# Side-chain changes in a minibinder against RsmD

The target was the 16S rRNA (guanine(966)-N(2))-methyltransferase RsmD from a Thermoanaerobaculia bacterium. Its site comprised an alanine-rich stretch of helix and neighbouring strands and loops bearing many charged side chains. The binder was a helical protein of 75 residues.

Target sequence: MRIEAGELKGRAVAVPPGARPTEGRVRGALLSIWSERLPDARFLDLFAASGAVGLEALSRGALEAVFVESGREACKVLERNLRLAPAGATRLVRLAVPEALGALAAAGERFDLVFADPPYAWTVTEVFLNGVAAILATGGELALEHSRRVRPPESGGGLVRREARRYGESALAFYAREP

Starting binder sequence: MSKETLKKKIKINSKDLKEYQERHKEASEKFDEARDKGDKAGARKARQVMDEYSDVVIFLVVRIKALEKALKELQ

This is the structural model for those sequences.
């Protein structure tokens, strides 16, 4: 697959064996929706796999992207893909997502934009939303990709589901703190 | 490893954790200042320092959790 726009446009991104890549139309729609927020943003790519979404965010002006991936083979592919980015623009956190959220919170990390594309068997809970809330910057937002056959929680950790967009068998749910 | 040794290691690592959290906070403030000025290159350089401290904090959190689990298993 290839980066679709920005400074890295056209650069090839490898997909780990057996990974379900984020569909190109979902990735494009997400980053178009966030286009005004991406410049100088701190971006977190949860369940990163190939890192395509986080790399696209960097290509479109994000200041930094942090990638969370626990799979050994996926991390090897991800490390290779991250070489596309400018030096110092990326970090890889080799932990499962619940552990990563806790460790990032303990480190005082704050993110403007957070993307999560868990495996479809992964159950998204209020505990997950609590973990994300702890690492969202003021005004920050979570985008969750999920199967359209699943209804993710309405709220958790002070985050409220604000909007949903459908893309075939997938959907994007957006979460933010209430004003 | 003995219960006493595990408790000592947890105490030492927890003290280090607090110190690196403080260093990260200070570095994060410098990073925010550069970003507020629109100094993109400066912000990236300052973030590298911040990220080095953050990596230490992440490592210590993971280590402390492992030590706490081992202590609990000894009763």
């Amino acid at each position: 697959m290839r980066i679709e726009a920005g400074e890295l446009k056209g650069r090839a991104v490898a997909v780990p064996p057996g990974a379900r890549p984020t569909e190109g139309r979902v990735r494009g729609a997400l980053l178009s929706i966030w286009s005004e927020r991406l410049p100088d943003a701190r971006f977190l790519d949860l369940f990163a796999a190939s890192g395509a979404v986080g790399l696209e965010a960097l290509s479109r002006g994000a200041l930094e992207a942090v990638f969370v991936e626990s799979g050994r083979e996926a991390c090897k592919v991800l490390e290779r893909n991250l070489r596309l980015a400018p030096a110092g623009a990326t970090r890889l956190v080799r932990l499962a997502v619940p552990e990563a959220l806790g460790a990032l919170a303990a480190a005082g990390e704050r993110f403007d934009l957070v993307f999560a594309d868990p495996p479809y068997a992964w159950t998204v809970t209020e505990v997950f939303l609590n973990g994300v809330a702890a690492i969202l910057a003021t005004g920050g937002e979570l985008a969750l990709e999920h199967s359209r056959r699943v209804r993710p929680p309405e709220s958790g950790g002070g985050l409220v589901r604000r909007e949903a967009r459908r893309y075939g068998e997938s959907a994007l749910a957006f979460y933010a703190r209430e004003p | 490893m003995s219960k006493e040794t595990l408790k000592k290691k947890i105490k030492i690592n927890s003290k280090d954790l607090k110190e690196y959290q403080e260093r990260h906070k200070e570095a994060s403030e410098k990073f925010d200042e550069a970003r507020d000025k629109g100094d993109k290159a400066g912000a990236r350089k300052a973030r590298q320092v911040m990220d080095e401290y953050s990596d230490v904090v992440i490592f210590l959190v993971v280590r402390i959790k492992a030590l706490e689990k081992a202590l609990k298993e000894l009763q």

All structures and binding outcomes described here were computed rather than measured. Each design was made from, and compared with, the best one so far, termed the baseline. Changes were carried forward only where stated.

## The target helix and its adjoining loop

The first design carried Val57Tyr in binder helix 2, where valine lay against target Ala106 and Ala107. When this change was introduced, looser binding was predicted. The variant could not be placed on the target with confidence, so its contacts offered no explanation, although tyrosine may have been too bulky here.

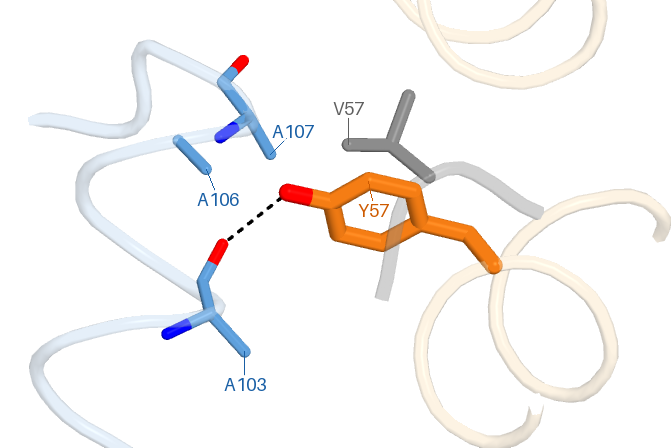
Val57Tyr, with the old side chain in gray, the new one in orange and target Ala103, Ala106 and Ala107 in blue. Only one of the repeated predictions is pictured each time, with dashes for its possible hydrogen bonds; the text follows the consensus of the predictions, so the two can differ.

His24Phe, in binder helix 1, replaced a histidine that hydrogen-bonded to the backbone of target Ala107 and touched Gly108. Introduced into the baseline, it produced a large gain in predicted binding and was carried forward. The phenyl ring lay across target Ala107, Gly108 and Glu109, suggesting that broad nonpolar coverage was worth more than the hydrogen bond.

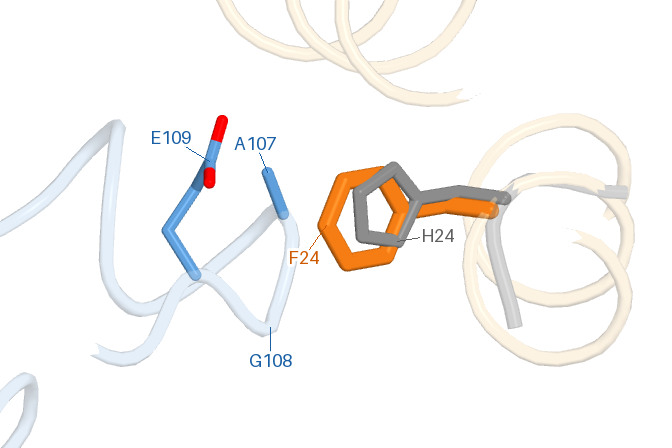
His24Phe beside target Ala107, Gly108 and Glu109.

Gln21Ile altered the preceding turn of the binder helix, where glutamine hydrogen-bonded to the backbone of target Ala106. The variant's affinity was estimated to be far lower than that of the baseline. Isoleucine only grazed Ala106, and the loss of the bond without compensating packing probably accounted for the drop.

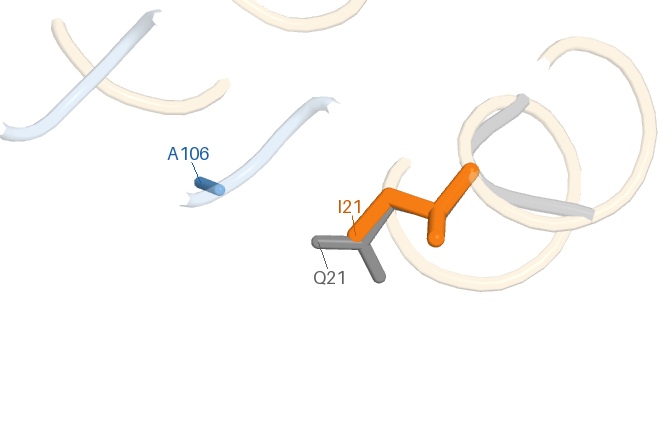
Gln21Ile beside target Ala106.

Phe24Leu exchanged the binder ring covering target Ala107, Gly108 and Glu109 for a branched aliphatic group. The modelling indicated that this left the binder holding the target less tightly. Leucine reached only Ala107, and new contacts elsewhere, from binder Arg35 and Lys40, did not compensate. Hydrophobicity alone thus seemed insufficient.

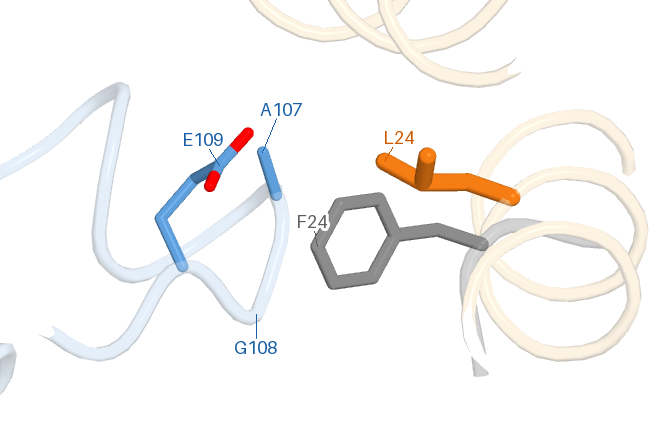
Phe24Leu with target Ala107, Gly108 and Glu109.

Phe24Tyr added a hydroxyl to the same ring over target Ala107 to Glu109. With this change, predicted binding held steady. Tyrosine still covered Ala107 and Gly108, though not Glu109, which also lost its salt bridge to binder Arg47. The shared ring appeared to supply what mattered.

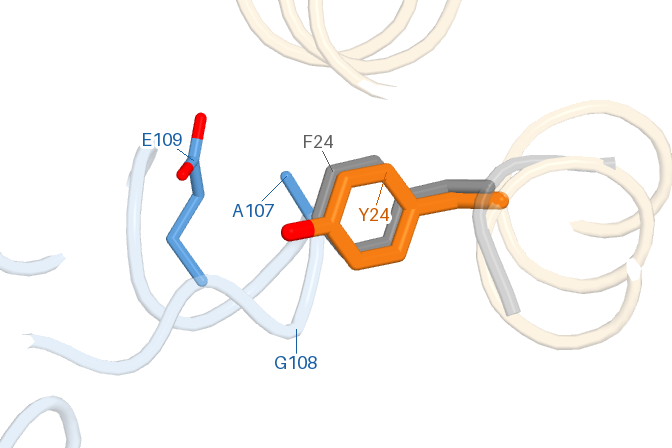
Phe24Tyr with target Ala107, Gly108 and Glu109.

## The charged strands and neighbouring loops

Arg47Lys, in binder helix 2, replaced an arginine that rested on target Glu64 and formed salt bridges with Glu64 and Glu109, close to the like charges of target Arg42 and Arg91. In the baseline, it produced no net change in computed binding. Lysine kept only the interactions with Glu64, so reduced repulsion may have offset the lost attraction.

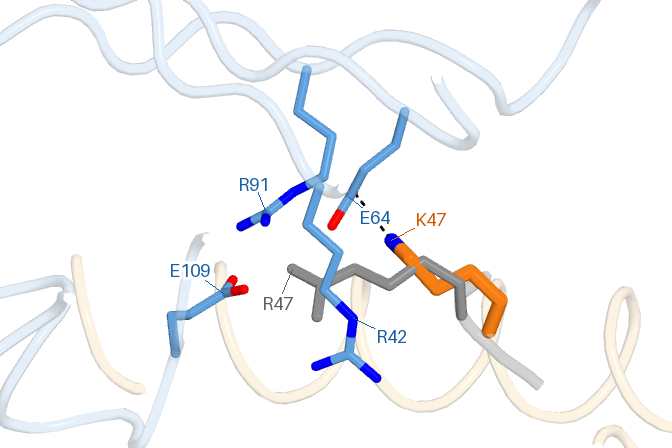
Arg47Lys among target Arg42, Glu64, Arg91 and Glu109.

Phe24Asn put a small amide in place of the binder ring spanning target Ala107 to Glu109. Estimated affinity fell below that of the baseline. Asparagine hydrogen-bonded to the Ala107 backbone, as histidine had, but gave up the packing, which again suggested that coverage mattered more. Binder Arg47 also lost its bridge to Glu109.

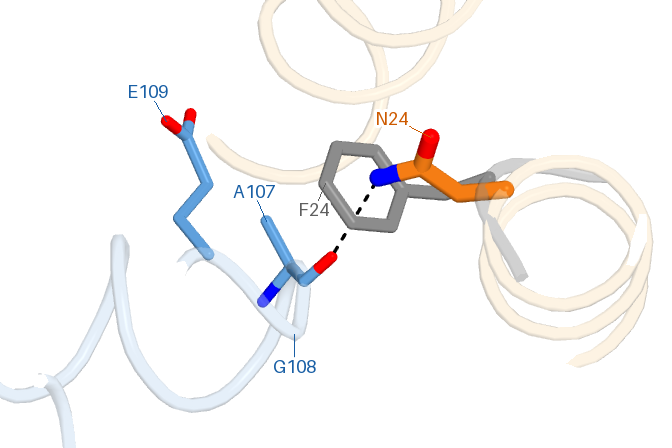
Phe24Asn beside target Ala107, Gly108 and Glu109.

Arg47Met removed the binder charge that paired with target Glu64 and Glu109 near Arg42 and Arg91. This was predicted to leave the binder attached much more tightly, and the design became the baseline. Methionine settled against target Leu63 and Glu64, while binder Asp51 gained a salt bridge to target Arg42 and binder Arg35 a hydrogen bond to the target Asp40 backbone. A neutral, flexible chain probably added packing while avoiding repulsion from the target's arginines.

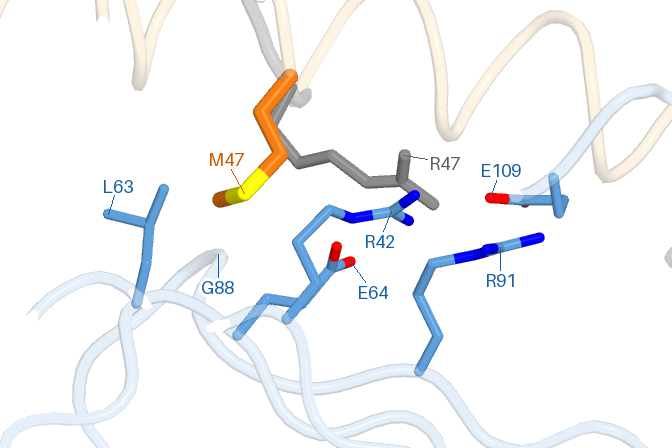
Arg47Met among target Arg42, Leu63, Glu64, Gly88, Arg91 and Glu109.

## Along the binder helices

Glu22Ala shortened a residue in binder helix 1 that had no lasting contact with the target. When it was introduced, modelled binding stayed about the same. Alanine made no stable contact either, consistent with a position outside the interface.

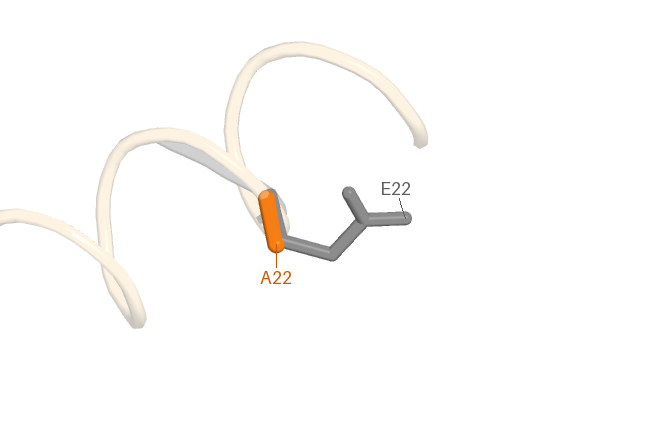
Glu22Ala, with no target residue near enough to be drawn.

Met47Trp enlarged the binder side chain lying against target Leu63 and Glu64. Placed in the baseline, it produced a large loss in predicted binding. Tryptophan hydrogen-bonded to target Glu64 and touched Glu64, Gly88 and Ala89, but left Leu63, and binder Asp51 lost its bridge to target Arg42. The rigid indole apparently disturbed the arrangement that methionine allowed.

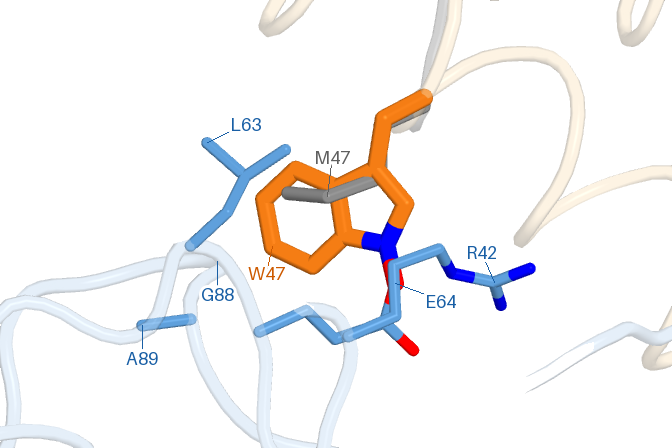
Met47Trp among target Arg42, Leu63, Glu64, Gly88 and Ala89.

Ser28Ala removed a hydroxyl in binder helix 1 that had no regular partner on the target. The variant's affinity was estimated to be close to that of the baseline. Alanine likewise found no partner, suggesting that neither small side chain contributed directly.

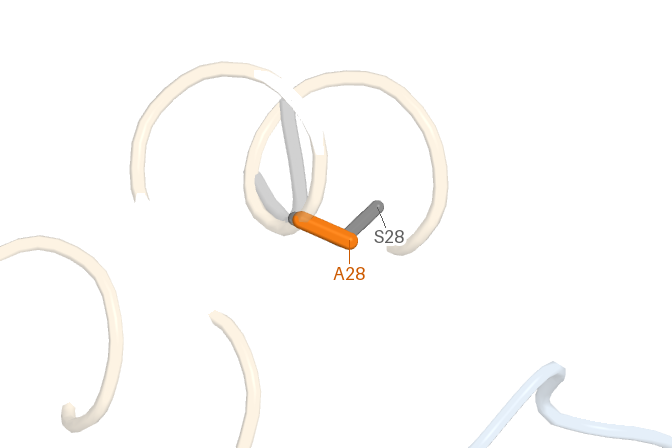
Ser28Ala, with no target residue close enough to show.

Lys7Glu reversed a charge near the start of binder helix 1, where lysine made no persistent target contact. By computation, this left the binder holding on about as tightly. Glutamate was also unengaged, and was presumably too distant for its charge to matter.

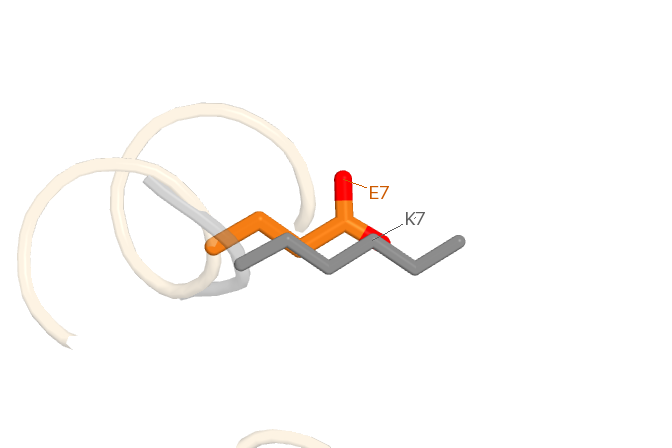
Lys7Glu, with no target residue within drawing range.

## Around target Arg42 and Arg91

Phe31Ala removed a ring in binder helix 1 that rested on target Arg42 and Leu63. With this change, much looser binding was predicted. Alanine made no lasting contact, the salt bridge from binder Lys40 to target Asp40 disappeared, and binder Ser54 no longer pressed against target Glu109. Binder Arg35, Lys40 and Ala43 came to touch Leu63, but seemingly could not replace the ring.

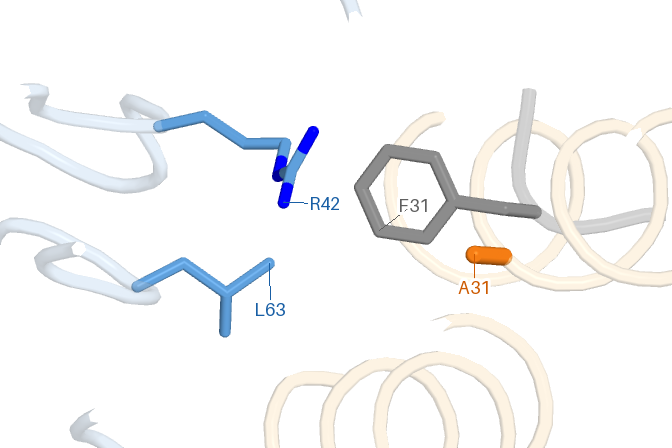
Phe31Ala beside target Arg42 and Leu63.

Ser54His, in binder helix 2, replaced a serine that sat against target Glu109 and hydrogen-bonded to both it and Arg91. Introduced into the baseline, it produced a large loss in computed binding. No reliable bound arrangement emerged, so the cause remained uncertain. The imidazole may not have fitted the space used by the hydroxyl.

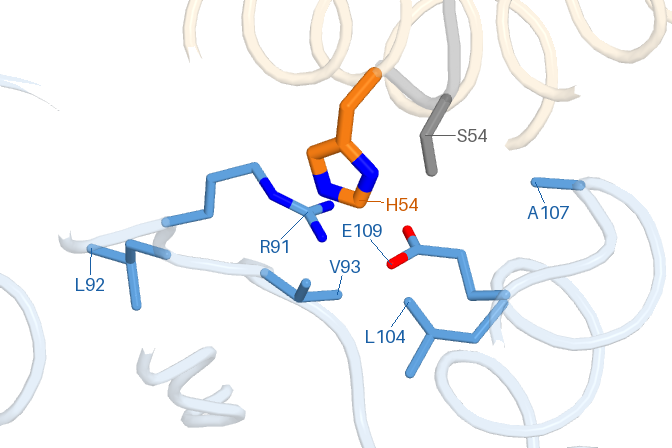
Ser54His among target Arg91, Leu92, Val93, Leu104, Ala107 and Glu109.

Asp51Gln neutralized a residue in binder helix 2 that formed salt bridges with target Arg42 and Arg91 but lay near the acidic Glu64 and Glu109. Estimated affinity was similar to that of the baseline. Glutamine touched target Glu64 and Arg91 and hydrogen-bonded to Glu64 and the Gly88 backbone, while binder Asp55 lost its bridge to Arg91. New hydrogen bonds and relief from repulsion plausibly balanced the lost ion pairs.

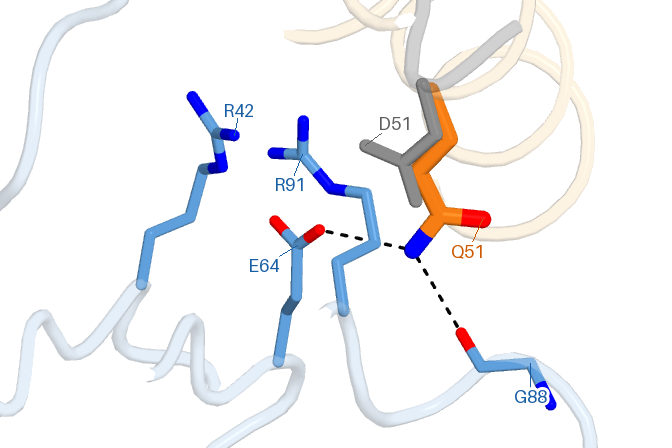
Asp51Gln among target Arg42, Glu64, Gly88 and Arg91.

Arg35Met, in binder helix 1, replaced an arginine that hydrogen-bonded to the target Asp40 backbone and paired with Asp112. This was expected to leave binding about as tight as before. Methionine simply leaned on Asp40, and binder Phe31 lost contact with target Arg42. The polar links may have been worth little, as is common when water competes for them.

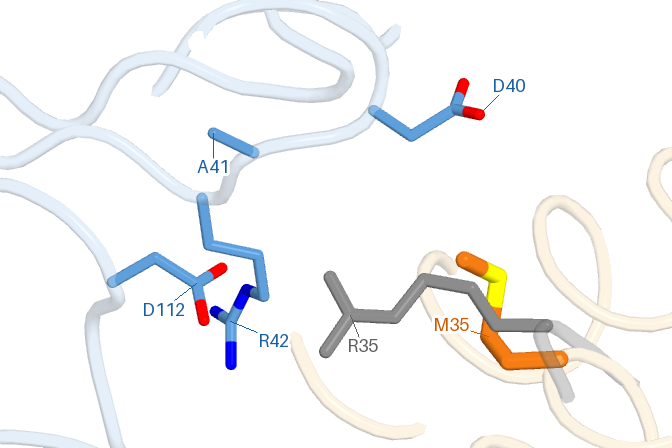
Arg35Met with target Asp40, Ala41, Arg42 and Asp112.

Arg63Lys preserved the charge at a position in binder helix 2 that had no sustained target contact. When it was introduced, predicted binding remained level. Lysine also stayed clear of the target, which probably explained the result.

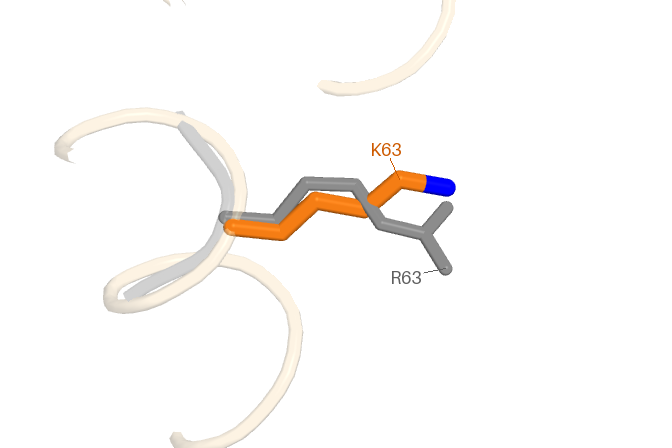
Arg63Lys, with no target residue near enough to appear.

## The interface as a whole

The best design combined His24Phe and Arg47Met. Its interface was modelled with confidence, and it was predicted to bind far better than the starting binder.

Final binder sequence: MSKETLKKKIKINSKDLKEYQERFKEASEKFDEARDKGDKAGARKAMQVMDEYSDVVIFLVVRIKALEKALKELQ

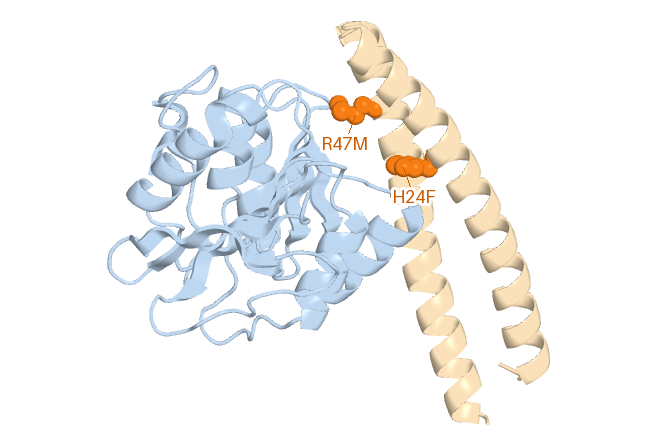
The final complex, with the target in pale blue, the binder in pale orange and the changed side chains, Phe24 and Met47, as orange spheres.

The predictions favored nonpolar packing at binder positions 24, 31 and 47. Position 24 did best with phenylalanine or tyrosine over target Ala107 and Gly108, rather than histidine, leucine or asparagine. Around target Leu63, they favored keeping the binder's Phe31 ring and placing a flexible, neutral methionine at 47 instead of a positive charge or bulky tryptophan.

They also favored retaining binder Gln21 for its bond to the target Ala106 backbone, the small polar Ser54 for target Arg91 and Glu109, and the compact Val57 against the target helix, although each was compared with only one alternative. The salt bridges from binder positions 35 and 51 could be traded for other contacts, and positions 7, 22, 28 and 63 tolerated the changes tried. The changes to avoid, on these predictions, were loss of the rings at 24 and 31, loss of the hydrogen bond at 21, and bulky rings at 47, 54 or 57.